# Side-chain replacements in a minibinder against RNA 2',3'-cyclic phosphodiesterase

The target was RNA 2',3'-cyclic phosphodiesterase from Bacteroidota.

Target sequence: MKRIFIAVKVEPDKSLLAMLSTFKQALRNDVIKWTDNANIHITLLFLGDTPEKRVKEIGSVLQQQCRGSGEFELVIRGSGVFKSPKDPRVIWAGIGPSEKMNKLHKILSQKLRETGTELEERSFNPHLTLGRVKKINDPAILKVLLDEFREKEIQRVRISEIILYESILRPEGPIYKSLGKYSLM

Starting binder sequence: METKDEVIDLFYELAGNGQYSRLVKEMEQAYNAGQITEEDVLEFFSYQEDEEAYKTFKEFLNQ

All structures and effects described here came from computational prediction, not from measurement.

## Step 1. L10A, S21I, Q29E

In the starting binder, L10 rested against target F46, while S21 and Q29 hydrogen-bonded to target E120 and D49, respectively. Together, the replacements were predicted to be harmful and were discarded. I21 added contact with target E118, but A10 no longer reached F46, and E29 put a negative charge beside D49. Lost hydrophobic packing and charge repulsion were both plausible causes.

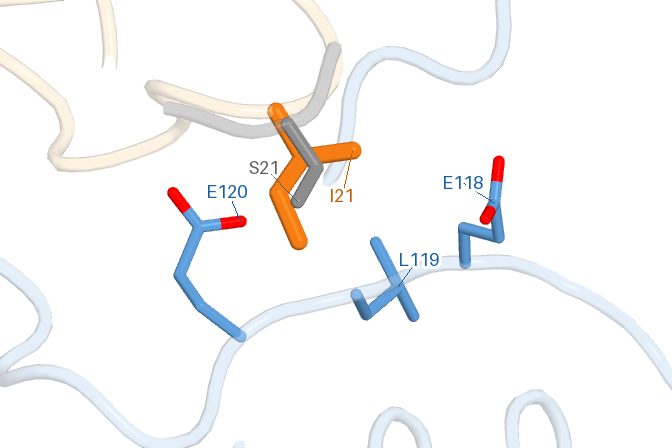
S21I beside target E118, L119 and E120, with the old side chain in gray, the new one in orange and target residues in blue. In every panel, a dashed line is a polar contact in that particular model; the description keeps to bonds found in a majority of the models.

## Step 2. E13K, G16A

Binder E13 formed a salt bridge with target R132, hydrogen-bonded to T129 and lay against F82 and H127. Binder G16 only grazed target F82 and N125. The pair was predicted to be harmful and was dropped. K13 contacted target H41, T43 and H127, and A16 gained a backbone hydrogen bond with N125. These contacts probably could not compensate for placing a positive charge where R132 had paired with a carboxylate.

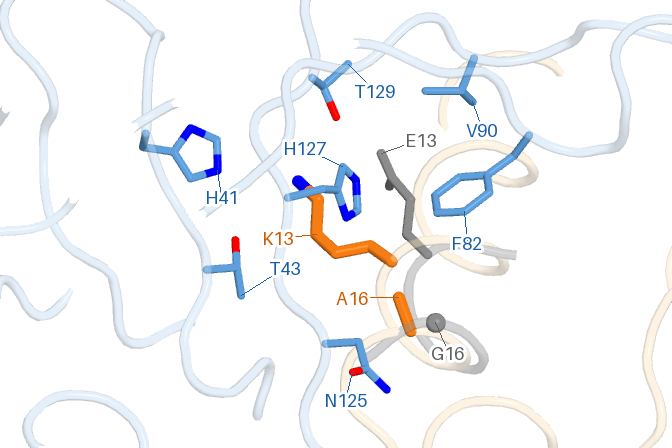
E13K and G16A among target H41, T43, F82, N125, H127 and T129.

## Step 3. N17R, R22Q, E52K

Binder N17 touched target F124 and hydrogen-bonded to the L44 backbone. Binder R22 lay against target F46 and L47, bonding to the latter's backbone, while binder E52 had no lasting contact. Predicted to be helpful, this set became the running best.

R17 kept the F124 contact, lay along target T43 and bonded to its backbone, and formed a main-chain hydrogen bond with target N125. Q22 preserved the arginine's contacts, and K52 just reached target E120 and R122. The fuller fit of R17 was a likely contributor, although its effect was not isolated.

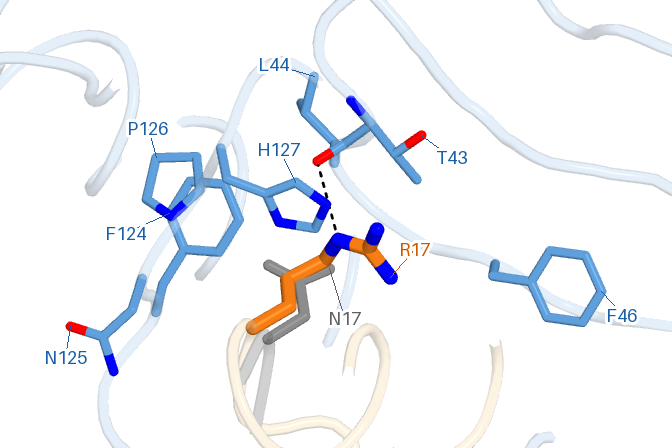
N17R with target T43, L44, F124 and N125.

## Step 4. I8L, K55N

Binder I8 leaned on target R89, and binder K55 made no consistent contact. The replacements were predicted to be harmless but brought no gain, so the running best stood. L8 also met R89, suggesting that either aliphatic side chain could sit against that arginine.

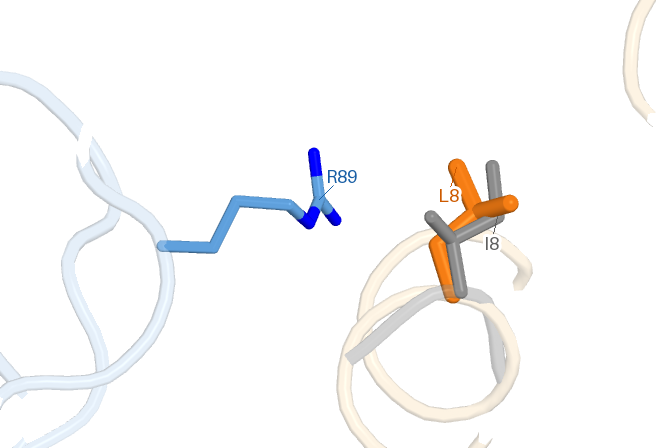
I8L next to target R89.

## Step 5. E13H, S21N

In the running best, E13 engaged target R132 and T129 amid F82, V90 and H127. Binder S21 touched target E118 and hydrogen-bonded to E120. This pair was predicted to be very harmful and was rejected. The binder could not be placed reliably, leaving no new contacts to interpret. Alongside step 2, the result suggested a need for the carboxylate at position 13, though S21N may have contributed.

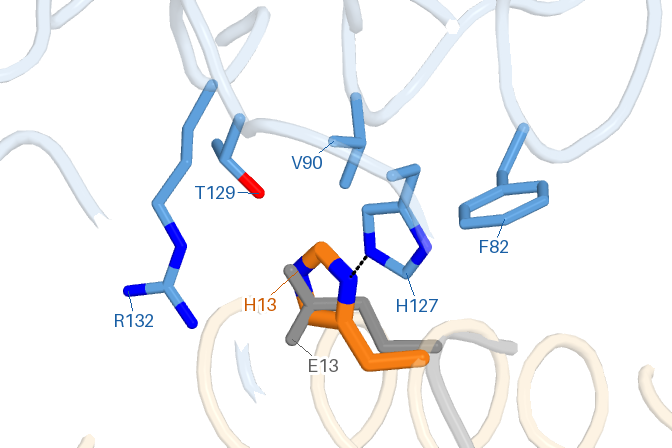
E13H with target F82, V90, H127, T129 and R132.

## Step 6. E26Q, D50A, K52F

Binder E26 paired with target R3 and touched F46. Binder D50 paired with target R122, which binder K52 brushed along with target E120. A harmful effect was predicted, and the set was not kept. Q26 retained the F46 contact, but both salt bridges disappeared, and neither A50 nor F52 engaged the target. Lost charge pairing was a likely cause, although this step could not show which bridge mattered.

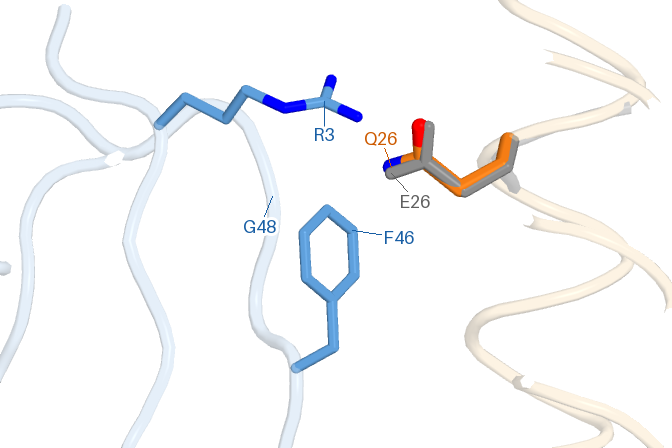
E26Q near target R3, F46 and G48.

## Step 7. E2M, L23A

Binder E2 formed a salt bridge with target R3 and touched L169, whereas binder L23 had no regular partner on the target. The pair was predicted to be harmless, leaving the running best unchanged. M2 kept the L169 contact without the bridge, which implied that this particular charge pair was dispensable.

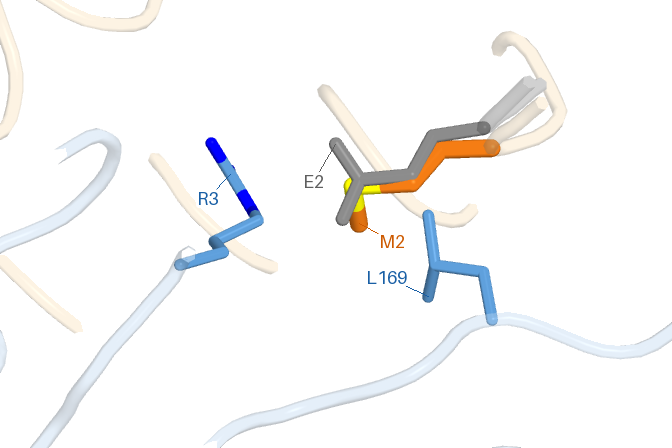
E2M beside target R3 and L169.

## Step 8. R17V, K25E, E43Y

Binder R17 contacted target T43, F124 and N125, and binder E43 paired with target K83. Binder K25 had no persistent contact at this stage. The combination, predicted to be severely harmful, was discarded. No dependable bound arrangement emerged, so the cause remained uncertain. Valine may have been too short to fill the arginine's place, and tyrosine could not preserve the salt bridge. E25 may also have repelled target E118, the partner of K25 in the starting design.

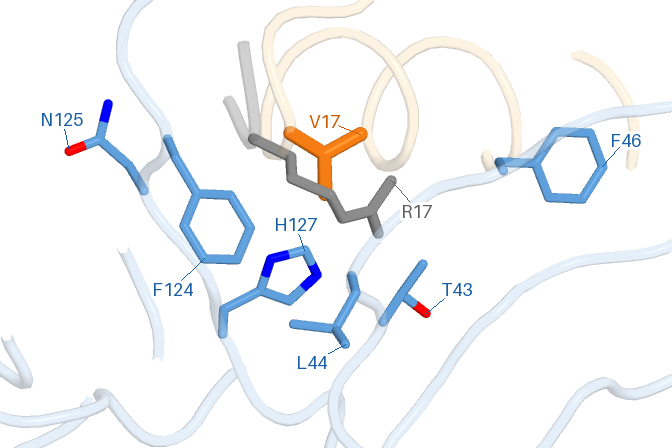
R17V with target T43, L44, F124 and N125.

## Step 9. Y20Q, D50N

Binder Y20 and D50 both met target R122, the former through packing and the latter through a salt bridge. These replacements were predicted to be helpful and were carried into the new running best. Q20 settled against target E120 and hydrogen-bonded to it through the binder backbone, while N50 kept only a glancing contact with R122. Loosening the hold on R122 may have let the start of the binder's second helix sit better against E120.

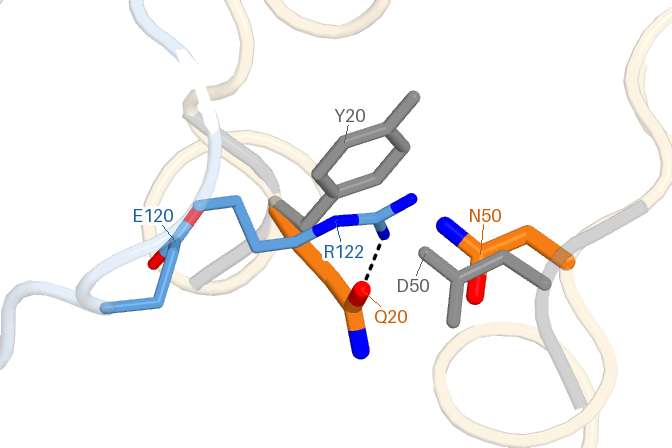
Y20Q and D50N with target E120 and R122.

## Step 10. Y12I, Q22Y

Binder Y12 lay against target F82, K83 and R89. Binder Q22 contacted target F46 and L47 and bonded to the L47 backbone. The pair was predicted to be strongly harmful and was not adopted.

I12 kept the same neighbours, and Y22 additionally reached target T117 and L119. However, binder D5 and I8 lost their interactions with target R89, and binder D9 lost its contact with target V90. Removing the ring at position 12 or adding one at position 22 may therefore have unseated the binder's first helix.

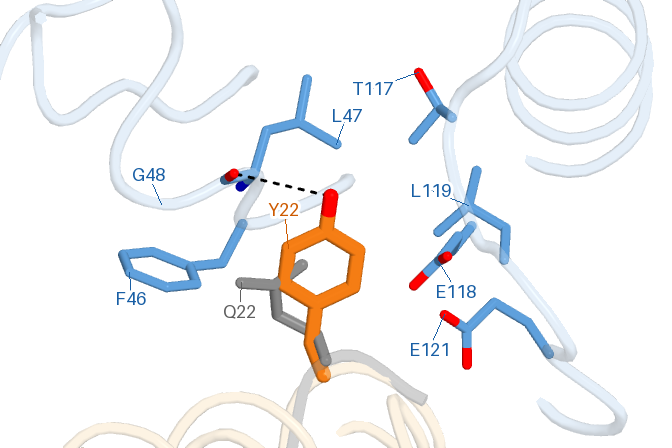
Q22Y among target F46, L47, T117 and L119.

## Step 11. I8L, S21I, N50D

Binder I8 touched target R89, S21 hydrogen-bonded to target E120, and N50 skimmed target R122. With no net change, the set was predicted to be harmless and was not retained. L8 stayed against R89, and D50 found no lasting partner. I21 spread across target E118, L119 and E120 while keeping its backbone hydrogen bond, and binder K25 paired with E118. The added contacts either counted for little or were offset by another replacement.

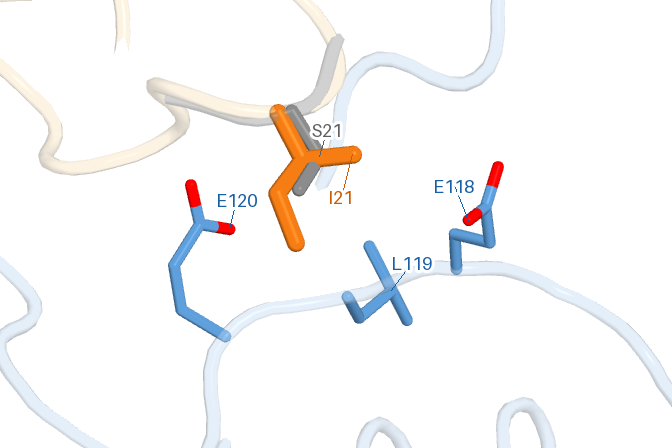
S21I alongside target E118, L119 and E120.

## Step 12. L14V, E43R, N50L

Binder L14 sat against target F46, E43 formed a salt bridge with target K83, and N50 made marginal contact with target R122. The predicted effect was very harmful, and the running best stayed in place. The variant's position on the target was too uncertain for contacts to be assigned. Shortening a side chain on F46 and setting a positive charge against K83 were both plausible liabilities, but neither was tested alone.

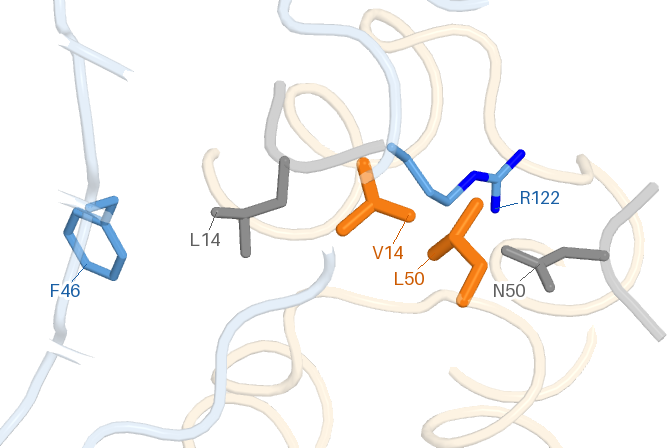
N50L and L14V with target R122 and F46, shown with the variant laid onto the earlier design's pose.

## Step 13. L10M, E43Y, N50R

Binder L10 contacted target F46, E43 paired with target K83, and N50 lay at the edge of target R122. These replacements were predicted to be harmful and were set aside. M10 still reached F46, but Y43 only brushed target K83 and D87, and R50 had no stable contact. Binder E2 also lost its bridge to target R3. Since step 7 had tolerated that loss, the missing K83 salt bridge seemed a likelier explanation.

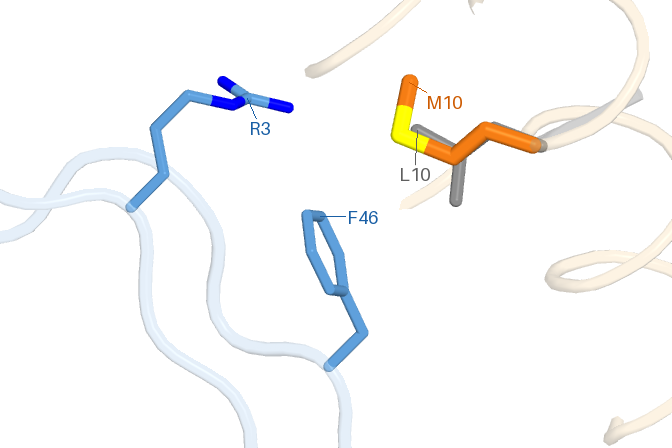
L10M near target R3 and F46.

## Step 14. E2M, Q20Y, S21I

Binder E2 engaged target R3 and L169, while binder Q20 and S21 both hydrogen-bonded to target E120. The set was predicted to be helpful and became the running best.

M2 retained the L169 contact, and the restored Y20 kept the backbone bond to E120. As in step 11, I21 covered target E118, L119 and E120, and binder K25 gained a salt bridge with E118. A larger nonpolar side chain probably fitted this target loop better than serine did. If so, the accompanying replacements had masked its benefit in steps 1 and 11.

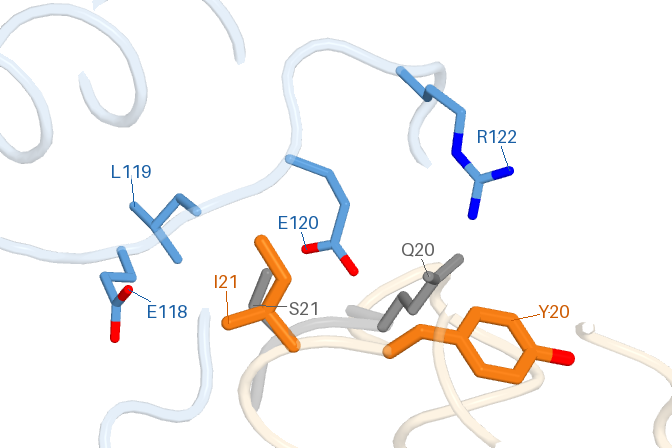
S21I and Q20Y with target E118, L119, E120 and R122.

## Step 15. I8L, N50D

Binder I8 rested on target R89, and binder N50 lightly contacted target R122. Predicted to be harmful, the pair was rejected. L8 maintained the R89 contact, D50 restored the R122 salt bridge, and binder D9 gained one with target R132. The contacts did not explain the decline, although the tolerance of I8L in step 4 pointed toward N50D.

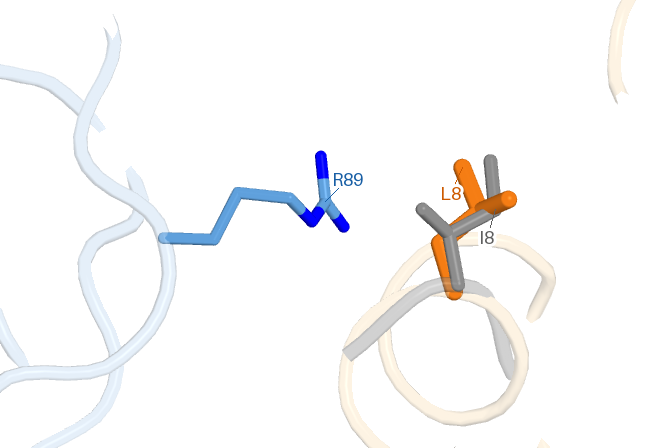
I8L against target R89.

## Step 16. I8L, Q35R, E39A

Binder I8 touched target R89, while binder Q35 and E39 had no sustained part in the interface. This combination was predicted to be harmless, without displacing the running best. L8 again met R89, and R35 and A39 did not engage the target. The result strengthened the inference that N50D had caused the decline in step 15.

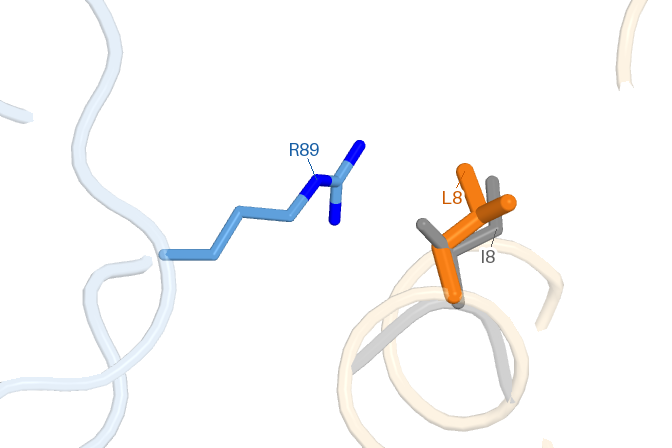
I8L with target R89.

## Step 17. N32A, E39A, N50D

Binder N32 and E39 lacked consistent target contacts, and binder N50 just reached target R122. The replacements were predicted to be harmful and were not kept. Neither alanine met the target, while D50 paired with R122 and binder Y20 leaned on that arginine. Together with step 15, this suggested that aspartate at position 50 carried a cost despite its salt bridge, perhaps one that S21I had balanced in step 11.

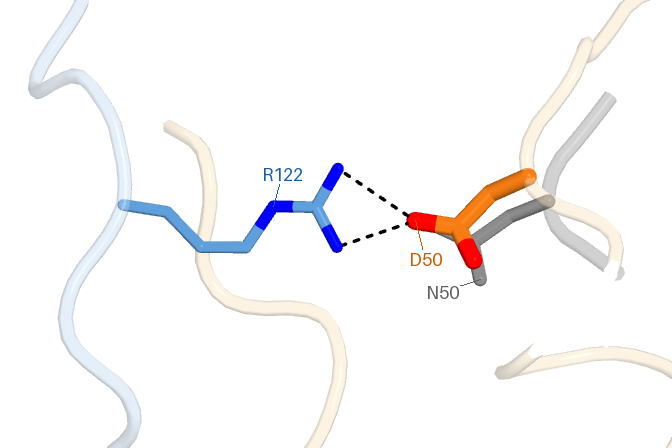
N50D beside target R122.

## Final design and target preferences

The best design overall came from step 14 and differed from the start by E2M, N17R, S21I, R22Q, D50N and E52K. Collectively, these replacements were predicted to be very helpful, and the interface was modelled with confidence.

Final binder sequence: MMTKDEVIDLFYELAGRGQYIQLVKEMEQAYNAGQITEEDVLEFFSYQENEKAYKTFKEFLNQ

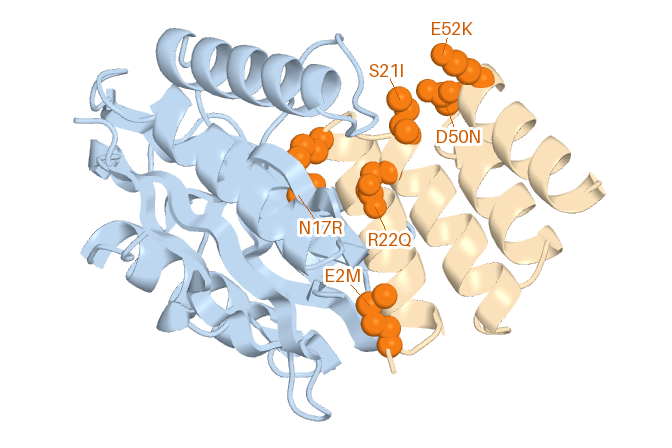
The whole final complex, with the target in pale blue, the binder in pale orange and side chains that differ from the start as orange spheres.

The predictions favored acidic binder residues facing several of the target's basic side chains: E13 at R132, E26 at R3, and E43 at K83. Every variant that replaced one of these glutamates fared worse, though always with other replacements present. Binder D5 and D9 paired with target R89 but were never varied.

The favored designs also surrounded target F46 with binder L10, L14, Q19 and Q22, and placed the aromatic Y12 against target F82, K83 and R89. A long arginine at binder position 17 appeared to suit target T43 and F124. A nonpolar isoleucine at position 21 appeared to suit the target's E118–E120 loop, supported by backbone hydrogen bonds from binder positions 20 and 21. Binder position 2 tolerated methionine, and position 8 appeared to accept leucine as well as isoleucine.

The predictions disfavored combinations that shortened binder residues 10, 14 or 17, reversed the charge at 13 or 43, put an acid beside target D49, or joined Y12I with Q22Y. Not every available salt bridge appeared worth making: at binder position 50, they favored neutral asparagine over an aspartate paired with target R122.